# Reading the interface between a minibinder and ClpS

The target is ClpS, the ATP-dependent Clp protease adapter protein, from an unclassified Rhizobium: MSDNDVVLKPKTKIKPKLEKPKLYKVMLFNDDYTPREFVTMVLKAVFKMSEGAGYRIMLTAHKMGSSVVVVCTKDIAETKVKEAMDYAKEAGFPLMLTAEPEE

The starting design is a helical minibinder of 81 residues: SESREERRRRLIRELRRLEGEAERLIEERAPASEVLGVRYEAGLLATQVNDPEVKELYNELVDETAAYIVERLAEEARERQ

A model of the two together, with the target as the first chain:
């Protein structure tokens, strides 16, 4: 085999990059009226969390006043927040979540 | 802007209105979802302050509606069969 076959690689610095979507954090807020077990159930049902993960997020919100639930794209965050609050509204609880830009 | 005492008085007025609305819905045999909606709204108001009278009014509304909600949901389930 000849070692004269040098293949010049194109420079990759001009390769297009996918624009990263802006991320949003879903915030859960503590309140004195929504049962702790209901909060954990919402985190499991809407955010697909394990029982343990949901419980820890609920406890953080209880202790700190709020907790980050998840960081995701804007559309997903807003959809999940609405689903969670609609679930709580149907059960009669004033559970509050927000979708806020992460930065 | 609204002072803390002005907010407290406004929330007490709104909670008393919601209690009356819940009573009317129960008298009319409204769907449980409508009474739960009133409880939801009362909860949102109650979270705005840390005040004993506001908490008590909310708890009274919950107590006054609990039996109706349970009974009405059972009726609605039977009606769908």
């Amino acid at each position: 085999m000849s070692d004269n076959d040098v293949v010049l690689k194109p420079k990759t610095k001009i390769k297009p990059k996918l624009e990263k979507p802006k991320l949003y954090k879903v915030m859960l807020f503590n309140d004195d009226y929504t049962p702790r077990e209901f909060v954990t159930m919402v985190l499991k049902a809407v955010f697909k969390m394990s029982e343990g993960a949901g419980y820890r997020i609920m406890l953080t919100a209880h202790k700190m006043g709020s907790s980050v639930v998840v960081v995701c794209t804007k559309d997903i965050a807003e959809t999940k927040v609405k689903e969670a609050m609609d679930y709580a509204k149907e059960a009669g609880f004033p559970l509050m979540l927000t979708a806020e830009p992460e930065e | 802007s609204e002072s803390r005492e002005e907010r407290r008085r406004r929330l007490i007025r709104e909670l008393r209105r919601l209690e009356g609305e819940a009573e009317r819905l129960i008298e009319e045999r409204a769907p449980a979802s409508e009474v739960l909606g009133v409880r939801y709204e009362a909860g949102l108001l109650a979270t705005q302050v840390n005040d004993p009278e506001v908490k008590e009014l909310y708890n009274e509304l919950v107590d006054e509606t609990a039996a109706y909600i349970v009974e009405r949901l059972a009726e609605e389930a039977r009606e769908r069969q």

The site on the target has two parts. One is a loop containing D31, D32 and Y33. The other runs from the helical residues K89, E90 and A91 into a loop containing G92, F93 and P94. The binder meets both with its second and third helices.

All structures and outcomes here are computed, with each verdict resting on a prediction model's score for the interface and none on an experiment. Each trial makes one or two replacements in the template, meaning the best design so far, and is compared with it.

## Helix 3 and the face toward target P94

Trial 1 makes the replacement D63E in the binder's third helix, where the aspartate has no lasting contact with the target. The variant is superior by the score and becomes the template. E63 makes no lasting contact either, so the interface offers no explanation. Glutamate keeps the charge and generally suits a helix better than aspartate, which may help the binder hold its shape.

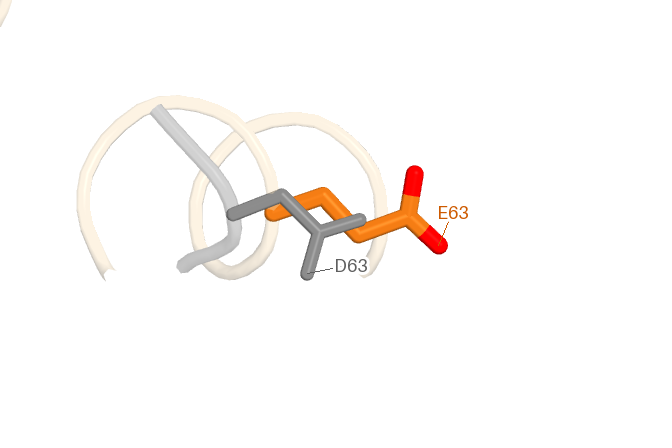
D63E is shown with the old side chain in gray and the new one in orange; target residues, blue in these close-ups, are too distant to appear. Only one of the repeated predictions is pictured each time, with dashes for its possible hydrogen bonds; some don't hold up in repeat predictions, and the text doesn't count them.

Trial 2 tests L44S in helix 2, at a leucine that rests against target P94. Predicted binding is greatly reduced, and the model cannot place the variant with confidence. Proline offers a nonpolar ring, and a short, polar serine probably cannot cover it as leucine does.

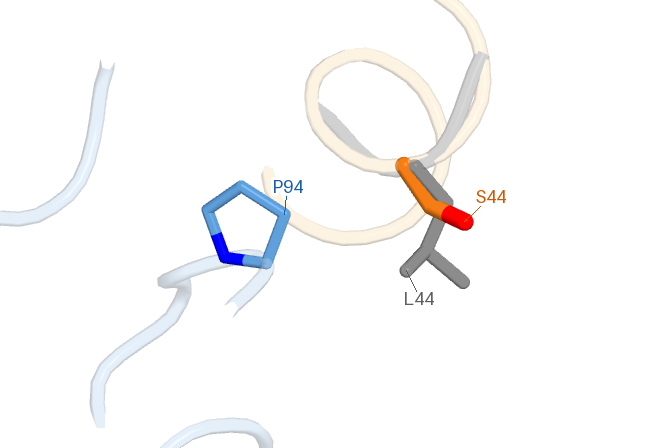
L44S is shown near target P94, with the variant laid onto the template's pose.

Trial 3 changes the neighboring binder residue with G43A. The glycine only grazes target Y33 and P94. This replacement is predicted to be strongly deleterious, and no reliable arrangement of the complex emerges. Although alanine usually favors a helix, its methyl group may not fit where the two proteins approach so closely. A residue with little contact can matter for the room it leaves.

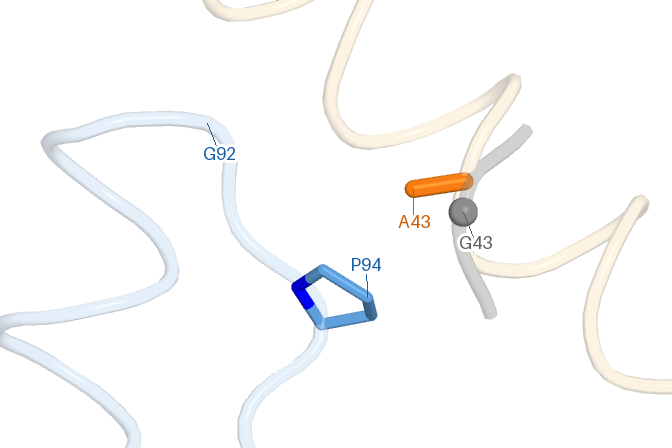
G43A is shown beside target G92 and P94.

## Contacts across both target loops

Trial 4 combines A46R and K55L. In the template, binder A46 lies against target Y33, and binder K55 forms a salt bridge with target D32. The variant is a much poorer predicted binder, with no dependable docking position. Arginine could crowd the tyrosine, and leucine cannot pair with a negative charge, but this trial cannot separate the two effects.

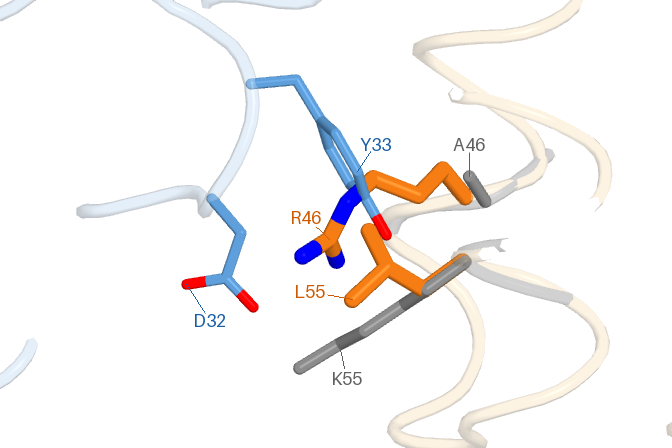
A46R and K55L are overlaid on the template's pose near target D32 and Y33.

In trial 5, the replacement is Y40V. This binder tyrosine spreads across target K89, G92, F93 and P94. The result is far inferior by the score, and its placement is uncertain. A broad aromatic ring can cover a stretch of loop, including the exposed backbone at a glycine, whereas valine is probably too short to span it.

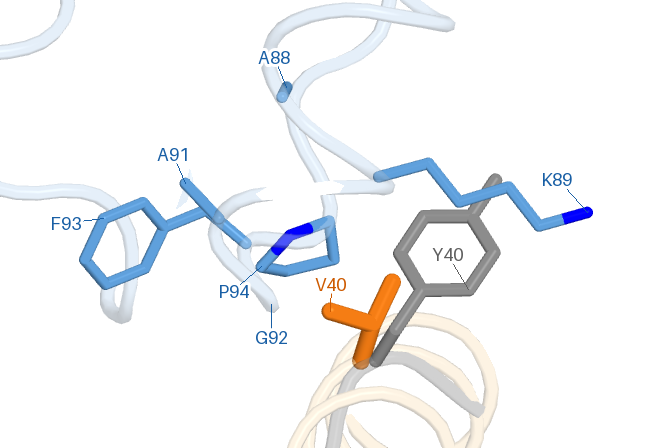
Y40V is overlaid on the template's pose, with target A88, K89 and A91 through P94 drawn.

Trial 6 introduces R39Y, where the binder's arginine donates a hydrogen bond to the backbone of target A91. The change is predicted to be highly damaging, and the model settles on no convincing complex. Losing that bond could contribute, as could the difficulty of fitting a rigid ring where a flexible chain lay.

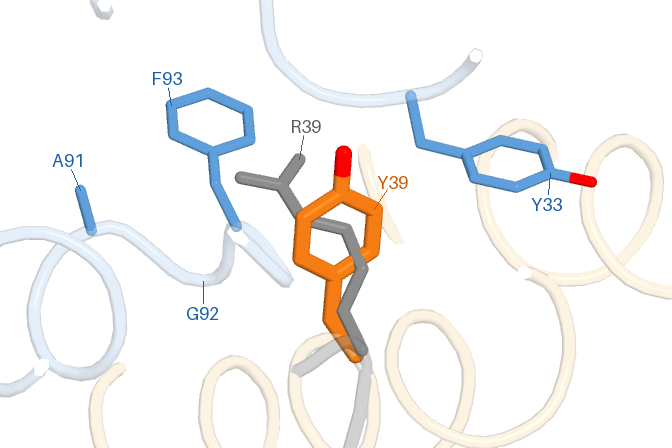
R39Y is laid onto the template's pose among target Y33, A91, G92 and F93.

Trial 7 pairs L44I with K55R, at the binder's contact with target P94 and its salt bridge to target D32. Predicted binding is sharply reduced. I44 still meets P94, and R55 keeps the salt bridge while also touching target Y33, but the binder shifts on the target. The contacts alone do not explain the loss. Isoleucine's earlier branch or arginine's larger tip may alter the fit, even though both preserve the general chemistry.

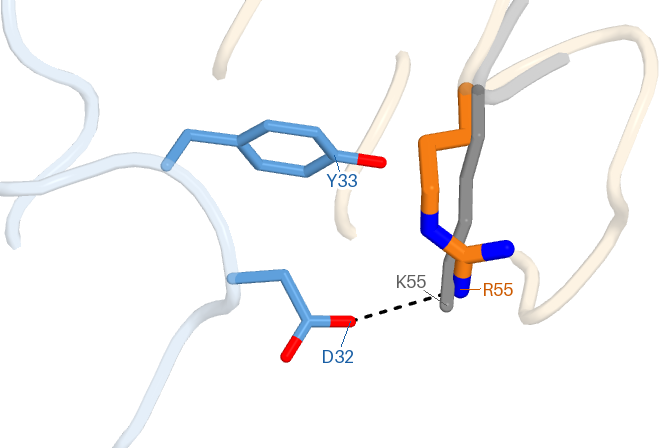
K55R is shown with target D32 and Y33.

Trial 8 makes Y58R in helix 3, where the binder's tyrosine leans on target Y33. This is a far poorer predicted binder, and the model is unsure where it sits. Arginine can stack on aromatic rings, but here it apparently cannot reproduce the particular fit of tyrosine.

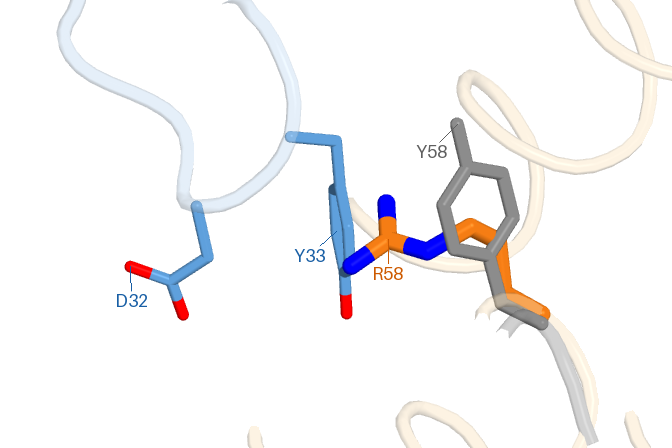
Y58R is overlaid on the template's pose beside target D32 and Y33.

## The helical scaffold and the surroundings of target Y33

Trial 9 tests V70A, farther along helix 3, at a valine with no persistent target contact. It is predicted to be beneficial, so the template now carries D63E and V70A. The alanine also stays clear of the target. Its stronger preference for helices could steady the fold, though that is only an inference.

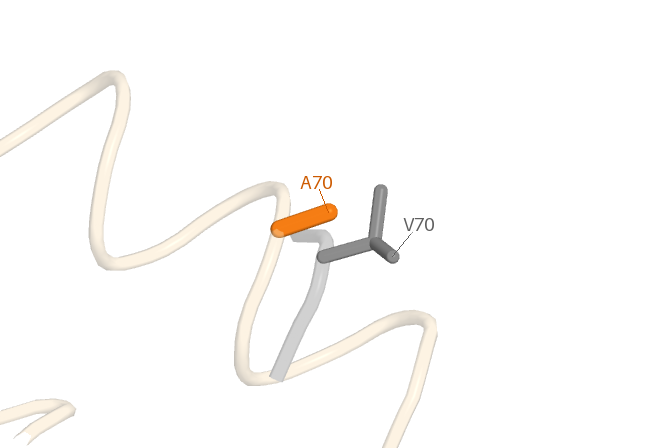
V70A is shown, with no target residue near enough to be drawn.

Trial 10 brings together L44I and A46M. Binder L44 covers target P94, while A46 sits against target Y33 and, in this template, also hydrogen-bonds to it through its own backbone. The pair is far inferior by the score and yields no trustworthy pose. Methionine may be too long for so close an approach, and isoleucine may fit the proline differently, but this trial alone cannot assign the loss.

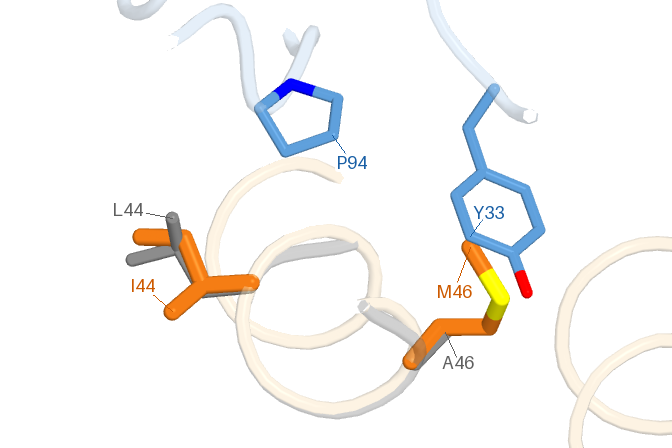
L44I and A46M are laid onto the template's pose next to target Y33 and P94.

Trial 11 applies A46Y and Y58L to two binder residues that both touch target Y33, the alanine also through its backbone hydrogen bond. Together they are predicted to be severely deleterious, leaving the binding geometry unresolved. One adds a ring where there may be no room, and the other removes an aromatic partner. Either could disturb the fit around Y33.

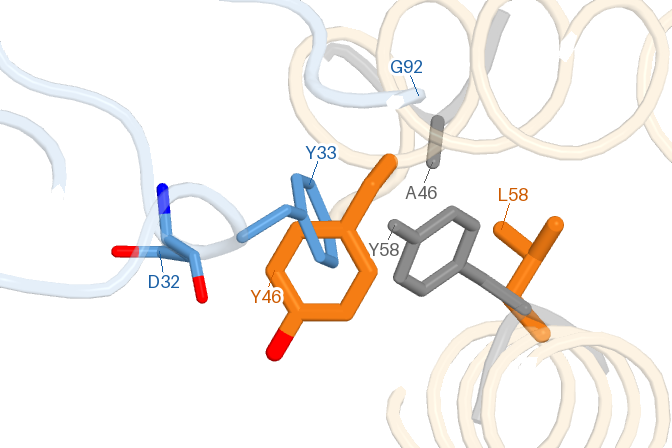
A46Y and Y58L are overlaid on the template's pose with target D32, Y33 and G92.

Trial 12 combines E19L in helix 1 with I69V in helix 3. Neither original residue maintains contact with the target. Predicted binding is improved, and both replacements join the template.

The new side chains also remain off the interface, yet contacts change elsewhere. Binder L36 now rests on target G92, and binder R39 loses its hydrogen bond to target A91. A small adjustment of the binder's helices could account for this, but neither replacement can be credited separately.

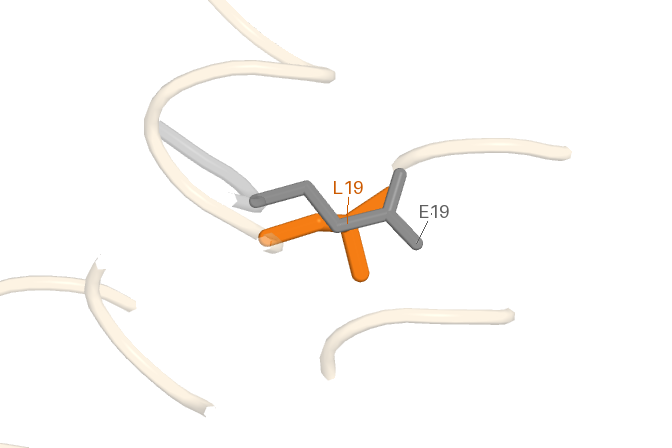
E19L is shown, with no target residue close enough to appear.

## The edges of the interface at target G92 and D32

Trial 13 makes L36K and K55R. Binder L36 supplies the recently gained contact with target G92, while K55 pairs with target D32 and touches target Y33. The combination is predicted to be very damaging, and no confident placement is found. Lysine puts a charge where a nonpolar group lay against the loop, and arginine reshapes the salt bridge. K55R has now appeared in two poor variants, but each time with another change.

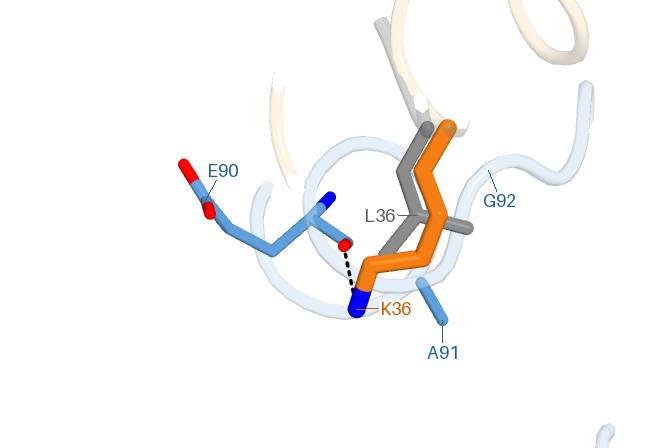
L36K is shown near target E90, A91 and G92.

Trial 14 returns to binder position 39 with R39N. In this template, the arginine merely brushes target G92. The replacement is predicted to be neutral, and the template keeps its arginine. Asparagine makes the same faint contact, which suggests that neither the long chain nor its charge is needed here. The earlier loss with R39Y may therefore reflect ring bulk, although that trial used a template that still had the hydrogen bond to target A91.

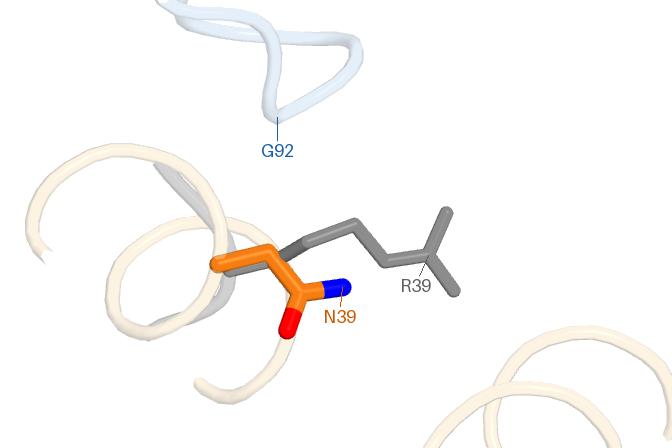
R39N is shown beside target G92.

Trial 15 tests L44R with K55Y, replacing the binder's contact with target P94 and its contacts with target D32 and Y33. The variant is a much poorer predicted binder whose position cannot be established. It brings a charge toward the nonpolar proline and takes one away from the aspartate. Both are plausible liabilities, and their shares are unknown.

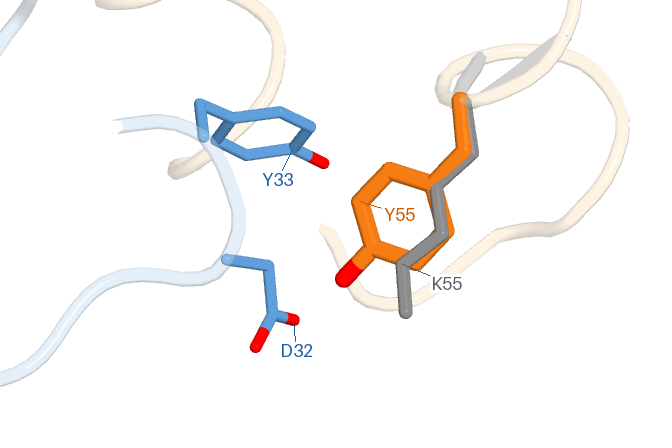
L44R's partner replacement, K55Y, is laid onto the template's pose near target D32 and Y33.

## The binder's contacts with the target Y33 ring

Trial 16 makes Y58F, removing only the hydroxyl from a binder ring that lies against target Y33. Predicted binding is greatly reduced. F58 still meets Y33, and binder R39 even regains its hydrogen bond to target A91 and touches target F93. These contacts do not explain the loss. The hydroxyl may help position the ring or suit a partly exposed environment, though no hydrogen bond from it to the target is evident.

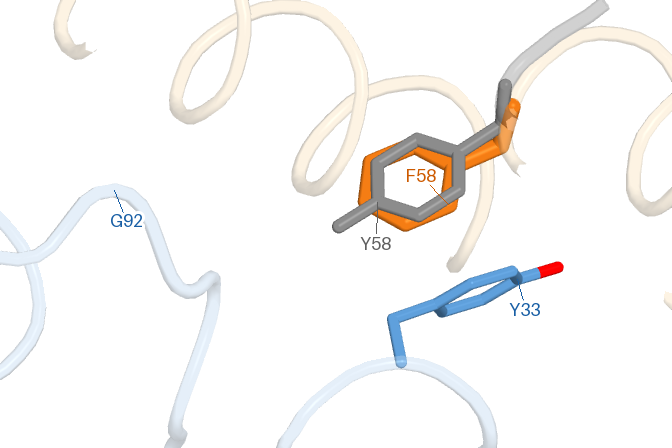
Y58F is shown with target Y33 and G92.

Trial 17 tests A46M by itself, at the binder alanine that meets target Y33 through both close contact and a backbone hydrogen bond. It is predicted to be strongly deleterious, with no reliable pose. Methionine alone is thus enough to cause a large loss, so trial 10 says little about L44I. The arginine and tyrosine variants at position 46 are consistent with the same explanation: a larger side chain probably keeps the helix from approaching Y33.

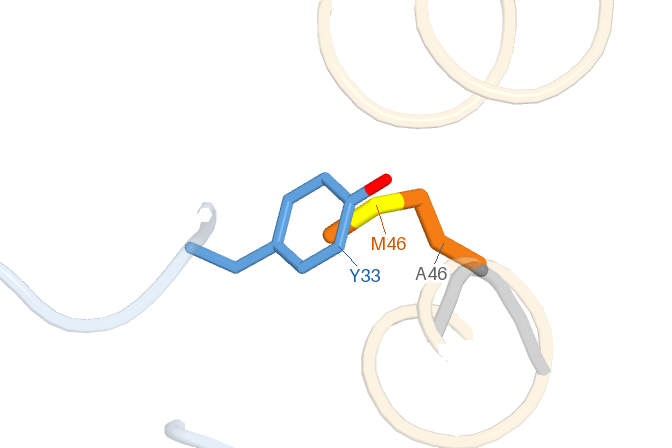
A46M is overlaid on the template's pose beside target Y33.

## The complex as a whole

The best design is the template from trial 12, carrying E19L, D63E, I69V and V70A. It is far superior to the starting design by the score, and its interface is predicted with confidence.

Its sequence is: SESREERRRRLIRELRRLLGEAERLIEERAPASEVLGVRYEAGLLATQVNDPEVKELYNELVEETAAYVAERLAEEARERQ

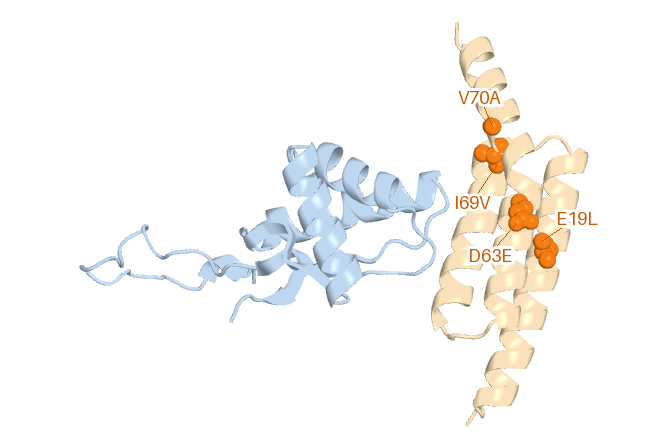
The final complex shows the target in pale blue and the binder in pale orange, with orange spheres marking the side chains that differ from the start.

## What ClpS asks of a binder

Along target K89 to P94, the predictions favor broad, largely nonpolar coverage. Binder Y40 spans K89, G92, F93 and P94, and its backbone hydrogen-bonds to that of G92. Binder L44 covers P94, L36 rests on G92, and T47, which was never varied, touches both P94 and target Y33. Shrinking position 40 to valine or position 44 to serine is strongly disfavored.

Around target Y33, the predictions favor a close, specific fit: glycine at binder position 43, alanine at 46 and tyrosine at 58, where even phenylalanine is a poor substitute. Added bulk at 43 or 46 is best avoided. Lysine at binder position 55 complements target D32, although the evidence for it, as for L36, comes only from paired replacements. Binder position 39 tolerates asparagine in the final template, while tyrosine fares badly in an earlier one.

Every predicted gain comes from residues without lasting target contact. For this design, the predictions favor preserving the side chains that meet the two loops and refining the helices that hold them in place.